The surface that the binder covers on sporulation protein YqfC, from Candidatus Faecivivens, has two parts: a helical stretch near the N-terminus and a neighboring face of beta strands, both bearing aromatic and aliphatic side chains among charged ones. The binder is a helical miniprotein of 86 residues.

Target sequence: MAKKSNGFWDELKISMTAPFQVWENGVIYTERCSAVLDIGEGYLRFKLGKIPCTIWGSGLEILSYQDNRLLARGEVERIDFG

Starting binder: SGFLEEYKKMDLADRISVMRKKIAEAADVVEKIDEKGDELSEAIKEKIEAFKEVGEAILKANSFDEKMELYEEIFMIYLEILEELQ

This is the structural model for those sequences.
């Protein structure tokens, strides 16, 4: 009989502490956005810590950006790191 | 209570940030309480099961609105567990 609760507690804590999230309906959230580099038709570029990230899609908009926290939304098609 | 009133005044990004930290801390605490097993009262055992059920729902939820609602629910259950231990 497998030990109960090992996976659940770890999964919940990891879910709450992950540095970058993409949720259904295109909500994007991170607490490690050190800069917004560029936003244009079909893309949003920002830095996740020191790593450049590009979100490709449509209808992308920044809802909030302060204190390294970026909240954005849109139809996300692809995310490139680096 | 003071936290929930301050929480409702926060902008959305702050609410996400603060609540996720609170839930991670709550999960640590409730896990340790749950380890006491049969030493716990039936009332506390029931609330821990509710905490786990909402936690599972958080893991399965895909919509932003659903997750935010579940975050508030699981935190309220955590507060109830703490109150019951007093």
């Amino acid at each position: 009989m497998a030990k109960k609760s090992n996976g659940f507690w770890d999964e919940l804590k990891i879910s709450m502490t992950a540095p970058f999230q993409v949720w259904e309906n295109g909500v994007i959230y991170t607490e490690r956005c050190s800069a917004v580099l560029d936003i244009g038709e079909g893309y949003l570029r920002f830095k996740l810590g020191k790593i450049p990230c590009t979100i490709w899609g449509s209808g992308l908009e920044i809802l909030s950006y302060q204190d390294n926290r970026l909240l954005a939304r849109g139809e996300v098609e692809r995310i490139d790191f680096g | 209570s003071g936290f929930l009133e301050e929480y409702k005044k926060m902008d959305l990004a702050d609410r996400i940030s603060v609540m996720r930290k609170k839930i991670a801390e709550a999960a640590d605490v409730v896990e340790k309480i749950d380890e006491k097993g049969d030493e716990l009262s039936e009332a506390i055992k029931e609330k821990i099961e509710a905490f786990k059920e909402v936690g599972e729902a958080i893991l399965k939820a895909n919509s932003f609105d659903e997750k935010m609602e579940l975050y508030e629910e699981i935190f309220m259950i955590y507060l109830e567990i703490l109150e019951e231990l007093q």

All structures and binding changes here come from computer prediction, not from laboratory measurement. Each step mutates the parent sequence, meaning the best design so far, and is compared with it. Mutations are always in the binder.

Problem 1. Binder E31, on helix 2, lies against target W9 and forms a salt bridge with target K13. What does E31Q do?

Solution. Predicted affinity is about the same, so the parent stays. Glutamine keeps the W9 contact and hydrogen bonds to target N6 and K13, which may make up for the lost charge pair.

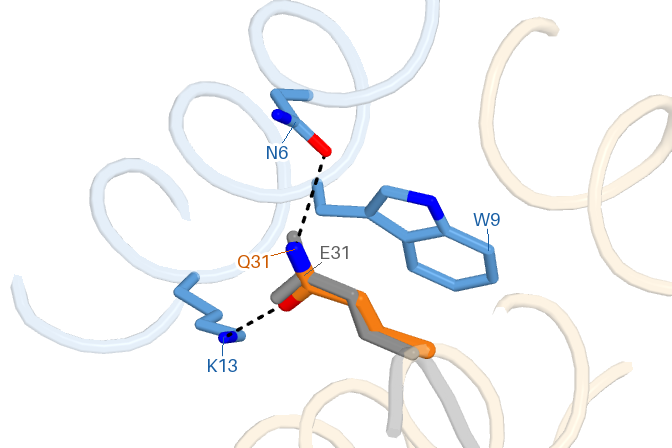
E31Q with target N6, W9 and K13; in the close-ups the old side chain is gray, the new one orange and the target's residues blue. Dashes in these pictures mark polar contacts in a single prediction; the text goes by what most predictions agree on, which may be fewer bonds.

Problem 2. Binder I74, on helix 4, only grazes target L12. How does I74L fare?

Solution. It is computed to be neutral and is not kept. Leucine is just as marginal a contact, as might be expected of an isomer. Elsewhere, binder F64 gains a backbone hydrogen bond to target N25, while binder I16 loses contact with target W23 and L71.

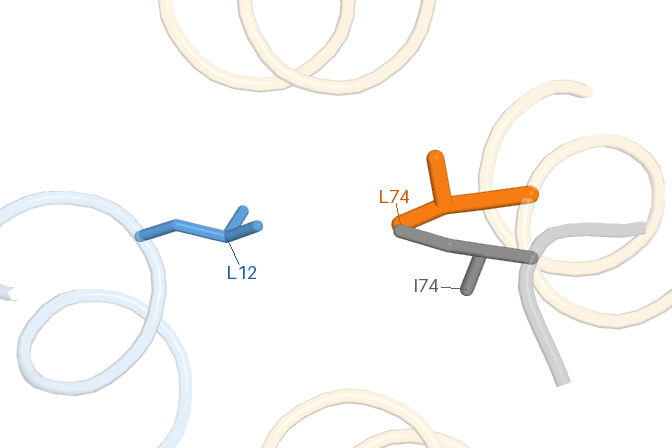
I74L with target L12.

Problem 3. Binder A24, on helix 2, rests on target M16. What follows from A24E?

Solution. Binding is predicted to change little, and the parent stands. Glutamate reaches target K13 as well as M16, but forms no salt bridge. The loss of binder I16's contact with target W23 and of binder R20's hydrogen bond to target S15 may offset the gain.

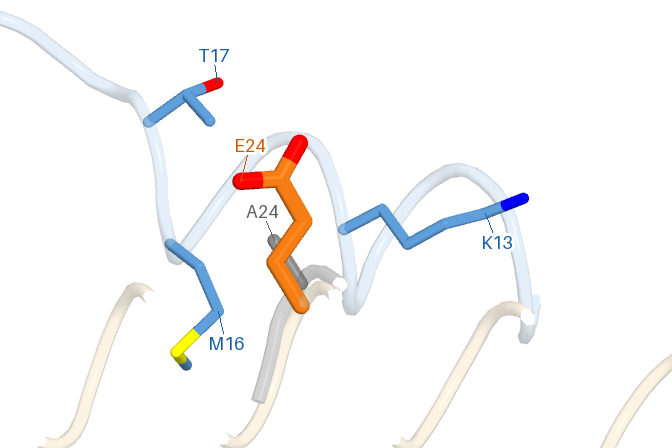
A24E with target K13, M16 and T17.

Problem 4. Binder D34, on helix 2, brushes target W9. On helix 3, F51 sits against target W9 and L12, and E56 against target F8. What do D34N, F51A and E56D do together?

Solution. They are predicted to weaken binding and are dropped. The model cannot place this variant reliably. Removing the F51 ring from a hydrophobic cluster is a plausible cause, though the mutations are not tested separately.

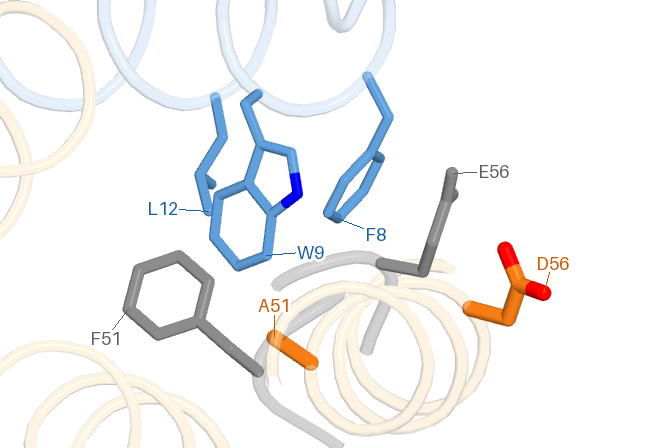
F51A and E56D with target F8, W9 and L12.

Problem 5. Binder A27, on helix 2, is nestled among target W9, L12 and K13. What is the effect of A27M?

Solution. Predicted affinity is lower, so alanine stays. No dependable complex emerges. The likely explanation is that methionine is too long for a spot where the two helices approach closely.

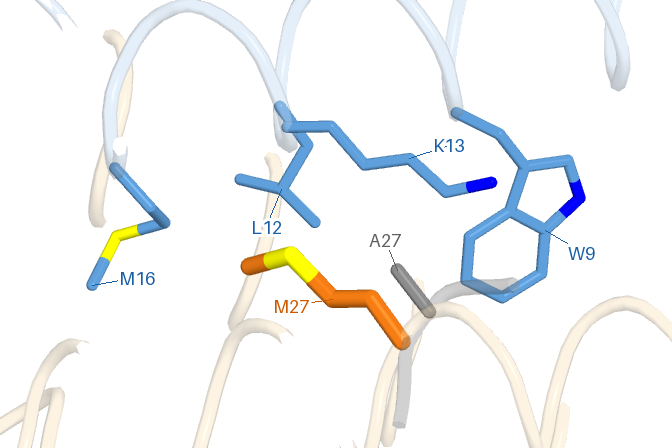
A27M with target W9, L12, K13 and M16.

Problem 6. Binder L59, on helix 3, contacts target F8 and E11. Does L59I make a difference?

Solution. Predicted affinity holds level, and the parent is retained. Isoleucine keeps both contacts and adds target L12. Either hydrophobic shape seems to serve here.

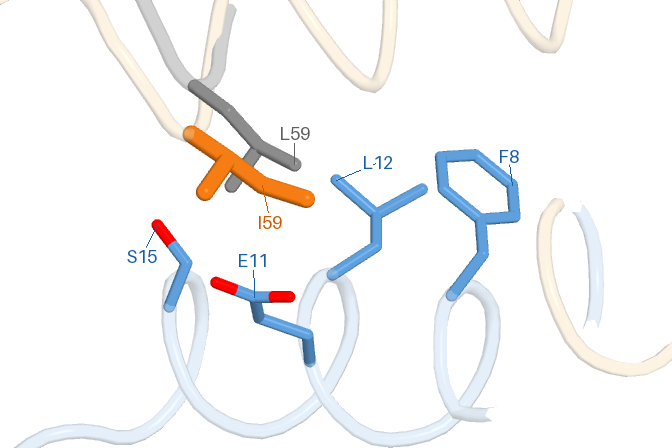
L59I with target F8, E11, L12 and S15.

Problem 7. Binder R20, on helix 2, hydrogen bonds to the backbone of target S15 and M16 and lies along M16. Binder A24 also touches M16, and I74 is at the fringe of target L12. What comes of R20F, A24G and I74K?

Solution. The set is computed to be strongly unfavorable and is discarded. The binding mode becomes uncertain, and any of the three could be responsible: phenylalanine cannot replace arginine's hydrogen bonds, glycine tends to destabilize helices, and lysine puts a charge in a hydrophobic position.

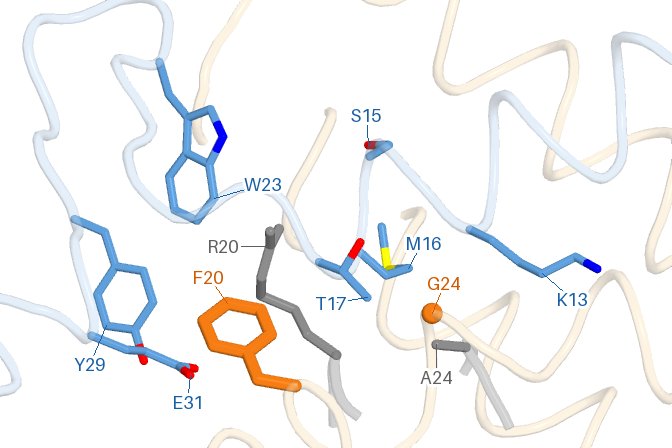
R20F and A24G, laid onto the parent's pose, with target residues including S15, M16, W23 and Y29.

Problem 8. Binder E56 leans on target F8. What happens with E56S?

Solution. The mutation is predicted to leave binding much as it is, and is not adopted. Serine hardly reaches F8, which suggests that this contact contributes little.

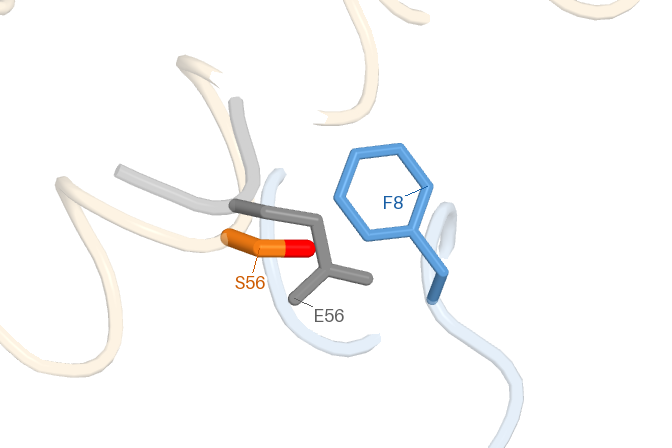
E56S with target F8.

Problem 9. On binder helix 3, E49 skims target K4, K52 lies across target F8 and W9 near the like charge of K4, and G55 lightly touches target F8 and L12. How do E49Q, K52F and G55I fare?

Solution. They are predicted to weaken binding greatly, so the parent stays. There is no trustworthy structure to inspect. Isoleucine may crowd F8 and L12 where glycine leaves room, but the other two mutations could also contribute.

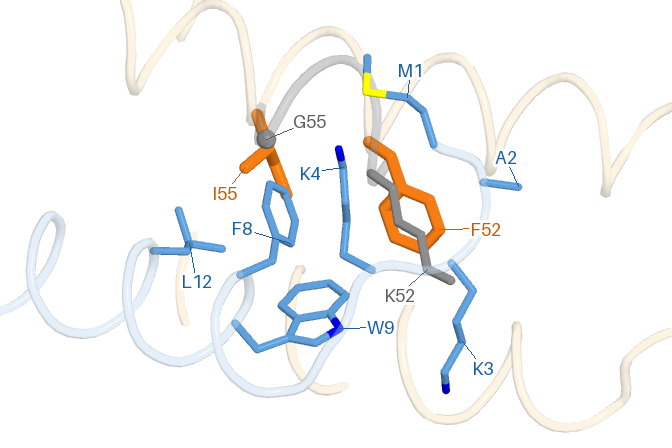
K52F and G55I with target residues including K4, F8, W9 and L12.

Problem 10. On helix 2, binder L12 contacts target L71 and binder V30 contacts target W9. Binder S63, in a loop, just reaches target E24 and N25. What do L12W, V30K and S63H do?

Solution. Predicted affinity falls, and none is kept. The model settles on no clear arrangement. A bulky tryptophan or a new charge beside W9 might disturb the fit, but the cause is not isolated.

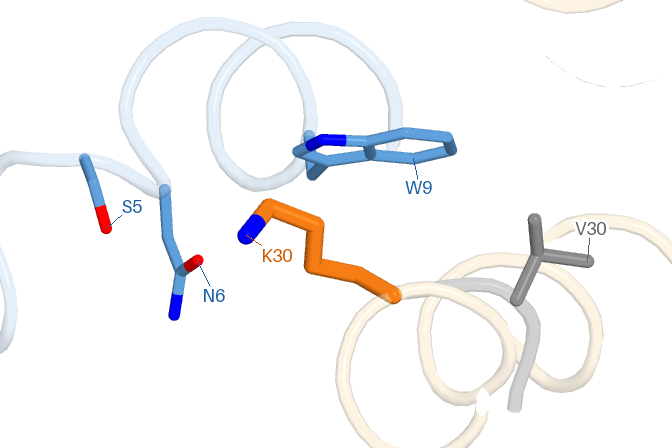
V30K with target S5, N6 and W9.

Problem 11. Binder L12 meets target L71, and A27 meets target W9, L12 and K13. Binder N62, in a loop, touches target E24 and shares a backbone-to-backbone hydrogen bond with it. What results from L12H, A27V and N62Q?

Solution. The combination is computed to be neutral and is set aside. Histidine scarcely touches L71, valine keeps W9 and L12, and glutamine preserves the E24 contacts, as a backbone bond allows. Binder I58 gains target L12, while binder I16 loses target W23 and L71 and binder E31 loses its salt bridge. In this company, position 27 accepts a compact side chain larger than alanine.

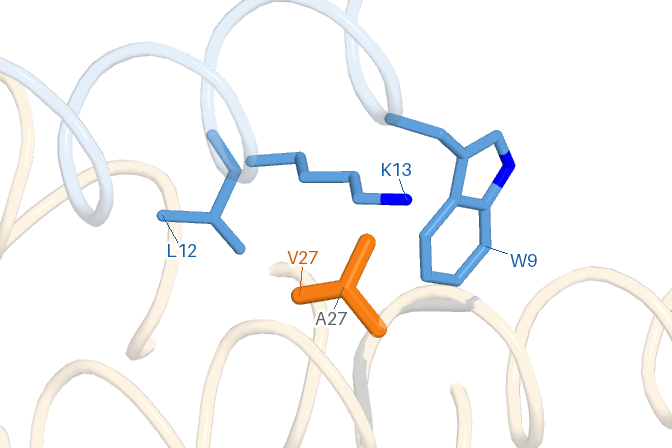
A27V with target W9, L12 and K13.

Problem 12. Binder V30 sits against target W9. How does V30T compare?

Solution. Predicted affinity is essentially unchanged, and valine remains. Threonine has nearly the same branched shape and still contacts W9, so a hydroxyl appears tolerable here.

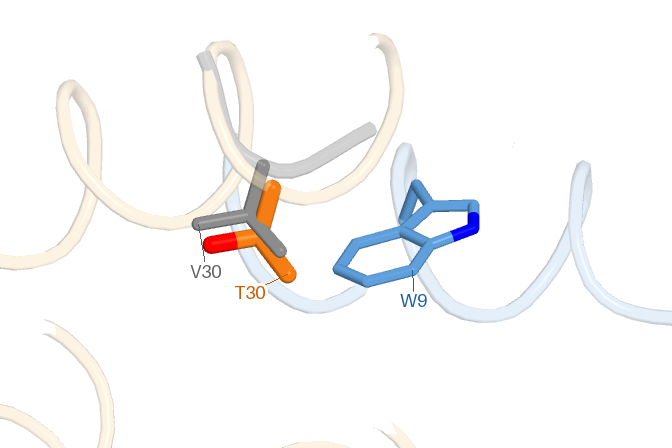
V30T with target W9.

Problem 13. Binder E31 contacts target W9 and pairs with K13, E56 touches target F8, and L59 touches target F8 and E11. What is the effect of E31K, E56Q and L59E?

Solution. The trio is computed to be unfavorable and is not carried forward. Its placement on the target is unreliable. Repulsion is a reasonable guess, since lysine would face target K13 and glutamate would face target E11, though neither is tested alone.

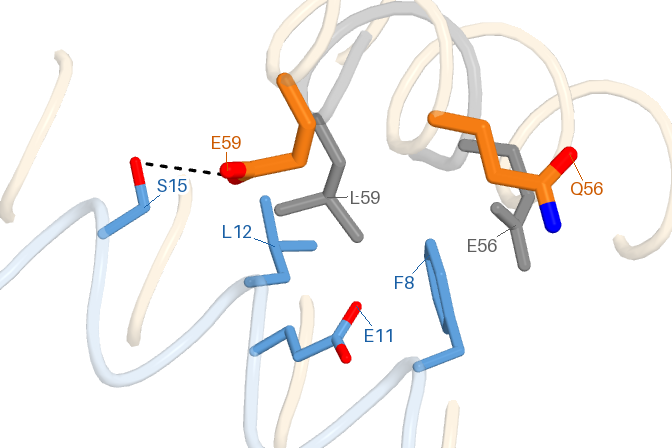
L59E and E56Q with target F8, E11, L12 and S15.

Problem 14. Binder E31 has both its W9 contact and its salt bridge to target K13 in the parent. What does E31L do?

Solution. Little change in binding is predicted, and the parent stays. Leucine keeps only the W9 contact. Taken with E31Q, this suggests that the salt bridge is dispensable.

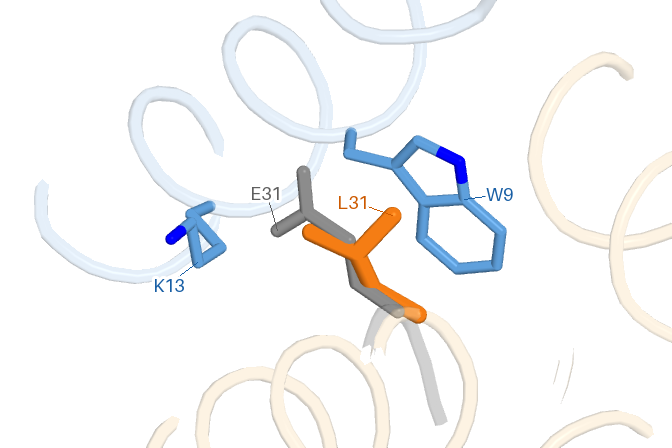
E31L with target W9 and K13.

Problem 15. Binder A13, on helix 2, makes only glancing contact with target Y29, S64, R69 and L71 on the strands. What follows from A13I?

Solution. A13I is predicted to strengthen binding and enters the parent sequence. Isoleucine settles against target S64, Q66, R69, L70 and L71, with a backbone hydrogen bond to R69, although binder I16 loses target W23. The larger hydrophobic side chain probably fills space that alanine leaves empty.

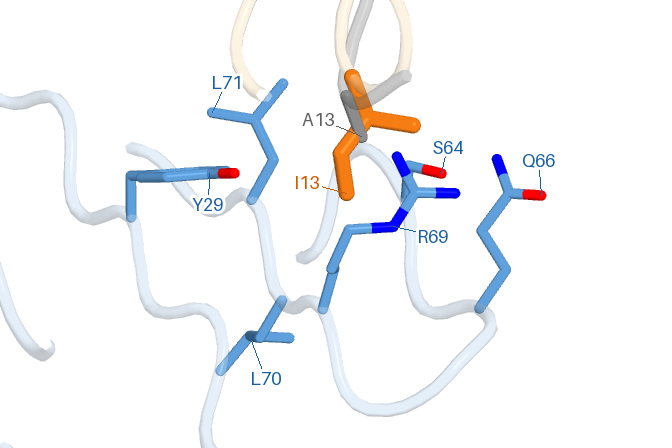
A13I with target Y29, S64, Q66, R69, L70 and L71.

Problem 16. Binder I13 now lies against target S64, Q66 and R69 through L71. How does I13Y fare?

Solution. Predicted affinity is lower, so isoleucine stays. Tyrosine hydrogen bonds to target R69 and to the backbone of Q66 and R69, but gives up L70 and L71. Binder R20 also trades a hydrogen bond to target A18 for one to Q21. The new polar contacts apparently do not repay the lost hydrophobic fit.

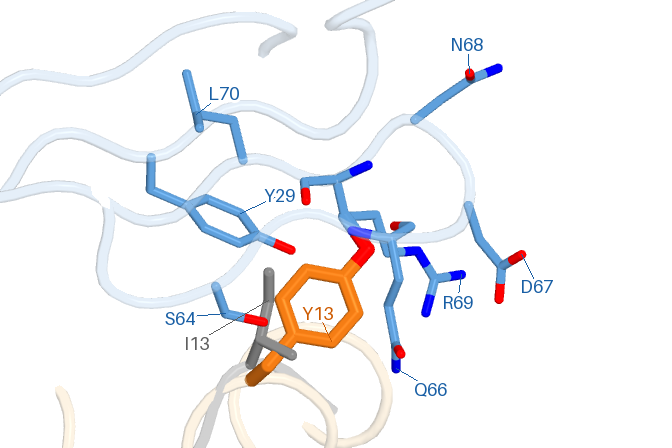
I13Y with target residues including S64, Q66, R69 and L70.

Problem 17. Binder K67, on helix 4, rests against target W23. What happens with K67S?

Solution. It is computed to be strongly favorable and joins the parent sequence. Serine still touches W23 and now hydrogen bonds to it. Binder I13 gains target Y29, and binder R20 gains a hydrogen bond to target Q21 and a salt bridge to target E31 while losing its bond to S15. The shorter side chain may let the binder seat better on the strands.

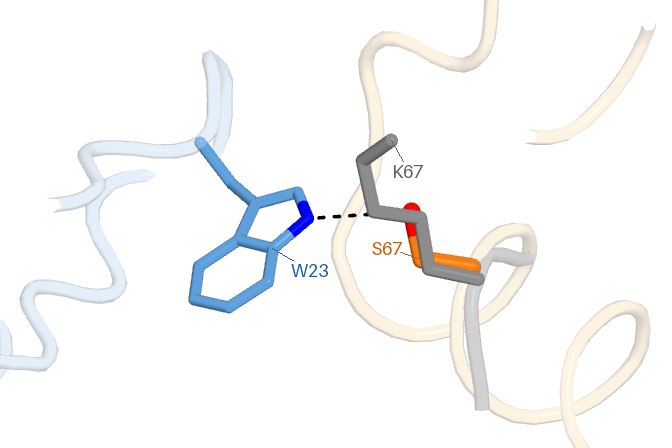
K67S with target W23.

Problem 18. In the current parent, binder A24 only skims target K13, M16 and T17, and S63 skims target W23 and N25. Binder I81, on helix 4, has no consistent target contact. What do A24V, S63N and I81V do?

Solution. Together they are predicted to strengthen binding, and all three are kept. Valine 24 fits against K13 and M16, N63 remains peripheral, and V81 stays off the interface. Binder R20 loses its salt bridge to target E31. Fuller packing at position 24 is a plausible reason, but no variant isolates it.

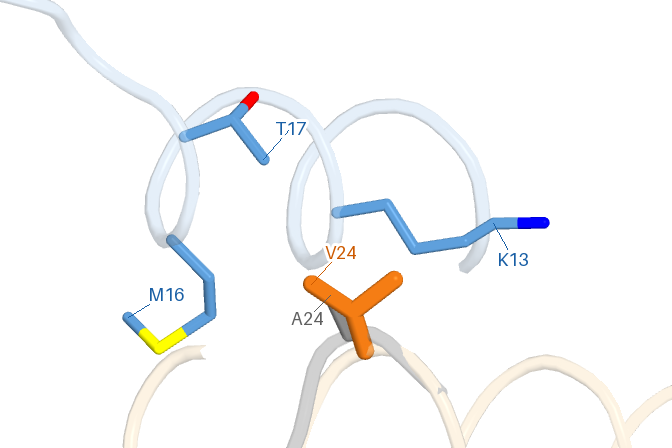
A24V with target K13, M16 and T17.

The best design carries A13I, A24V, S63N, K67S and I81V. Its interface is modelled with confidence, and its predicted affinity is far higher than that of the starting binder.

Final binder: SGFLEEYKKMDLIDRISVMRKKIVEAADVVEKIDEKGDELSEAIKEKIEAFKEVGEAILKANNFDESMELYEEIFMIYLEVLEELQ

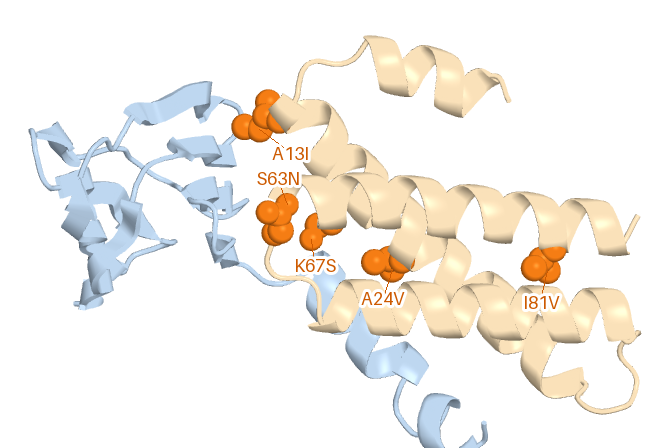
The whole final complex, with the target pale blue, the binder pale orange and the side chains that differ from the start as orange spheres.

On the target's strands, the predictions favor two features most clearly: isoleucine at binder position 13, against target Y29 and L71, in preference to alanine or tyrosine, and a small hydrogen-bonding serine at 67, beside target W23. Around them, binder L12, I16 and F64 supply hydrophobic contacts, D14 and S17 engage target R69, and the backbone of N62 bonds to target E24.

Along the target's helix, the favored design covers F8, W9, L12 and M16 with mainly nonpolar side chains, including binder I23, V24, F51, L59 and Y71, while R20 hydrogen bonds to the target backbone. Position 27 suits a compact residue, and methionine is best avoided there. Positions 30, 31 and 56 allow some latitude. On the weaker evidence of combined mutations, the predictions also argue against removing binder F51 or R20, adding bulk at G55, and placing like charges opposite target K13 and E11.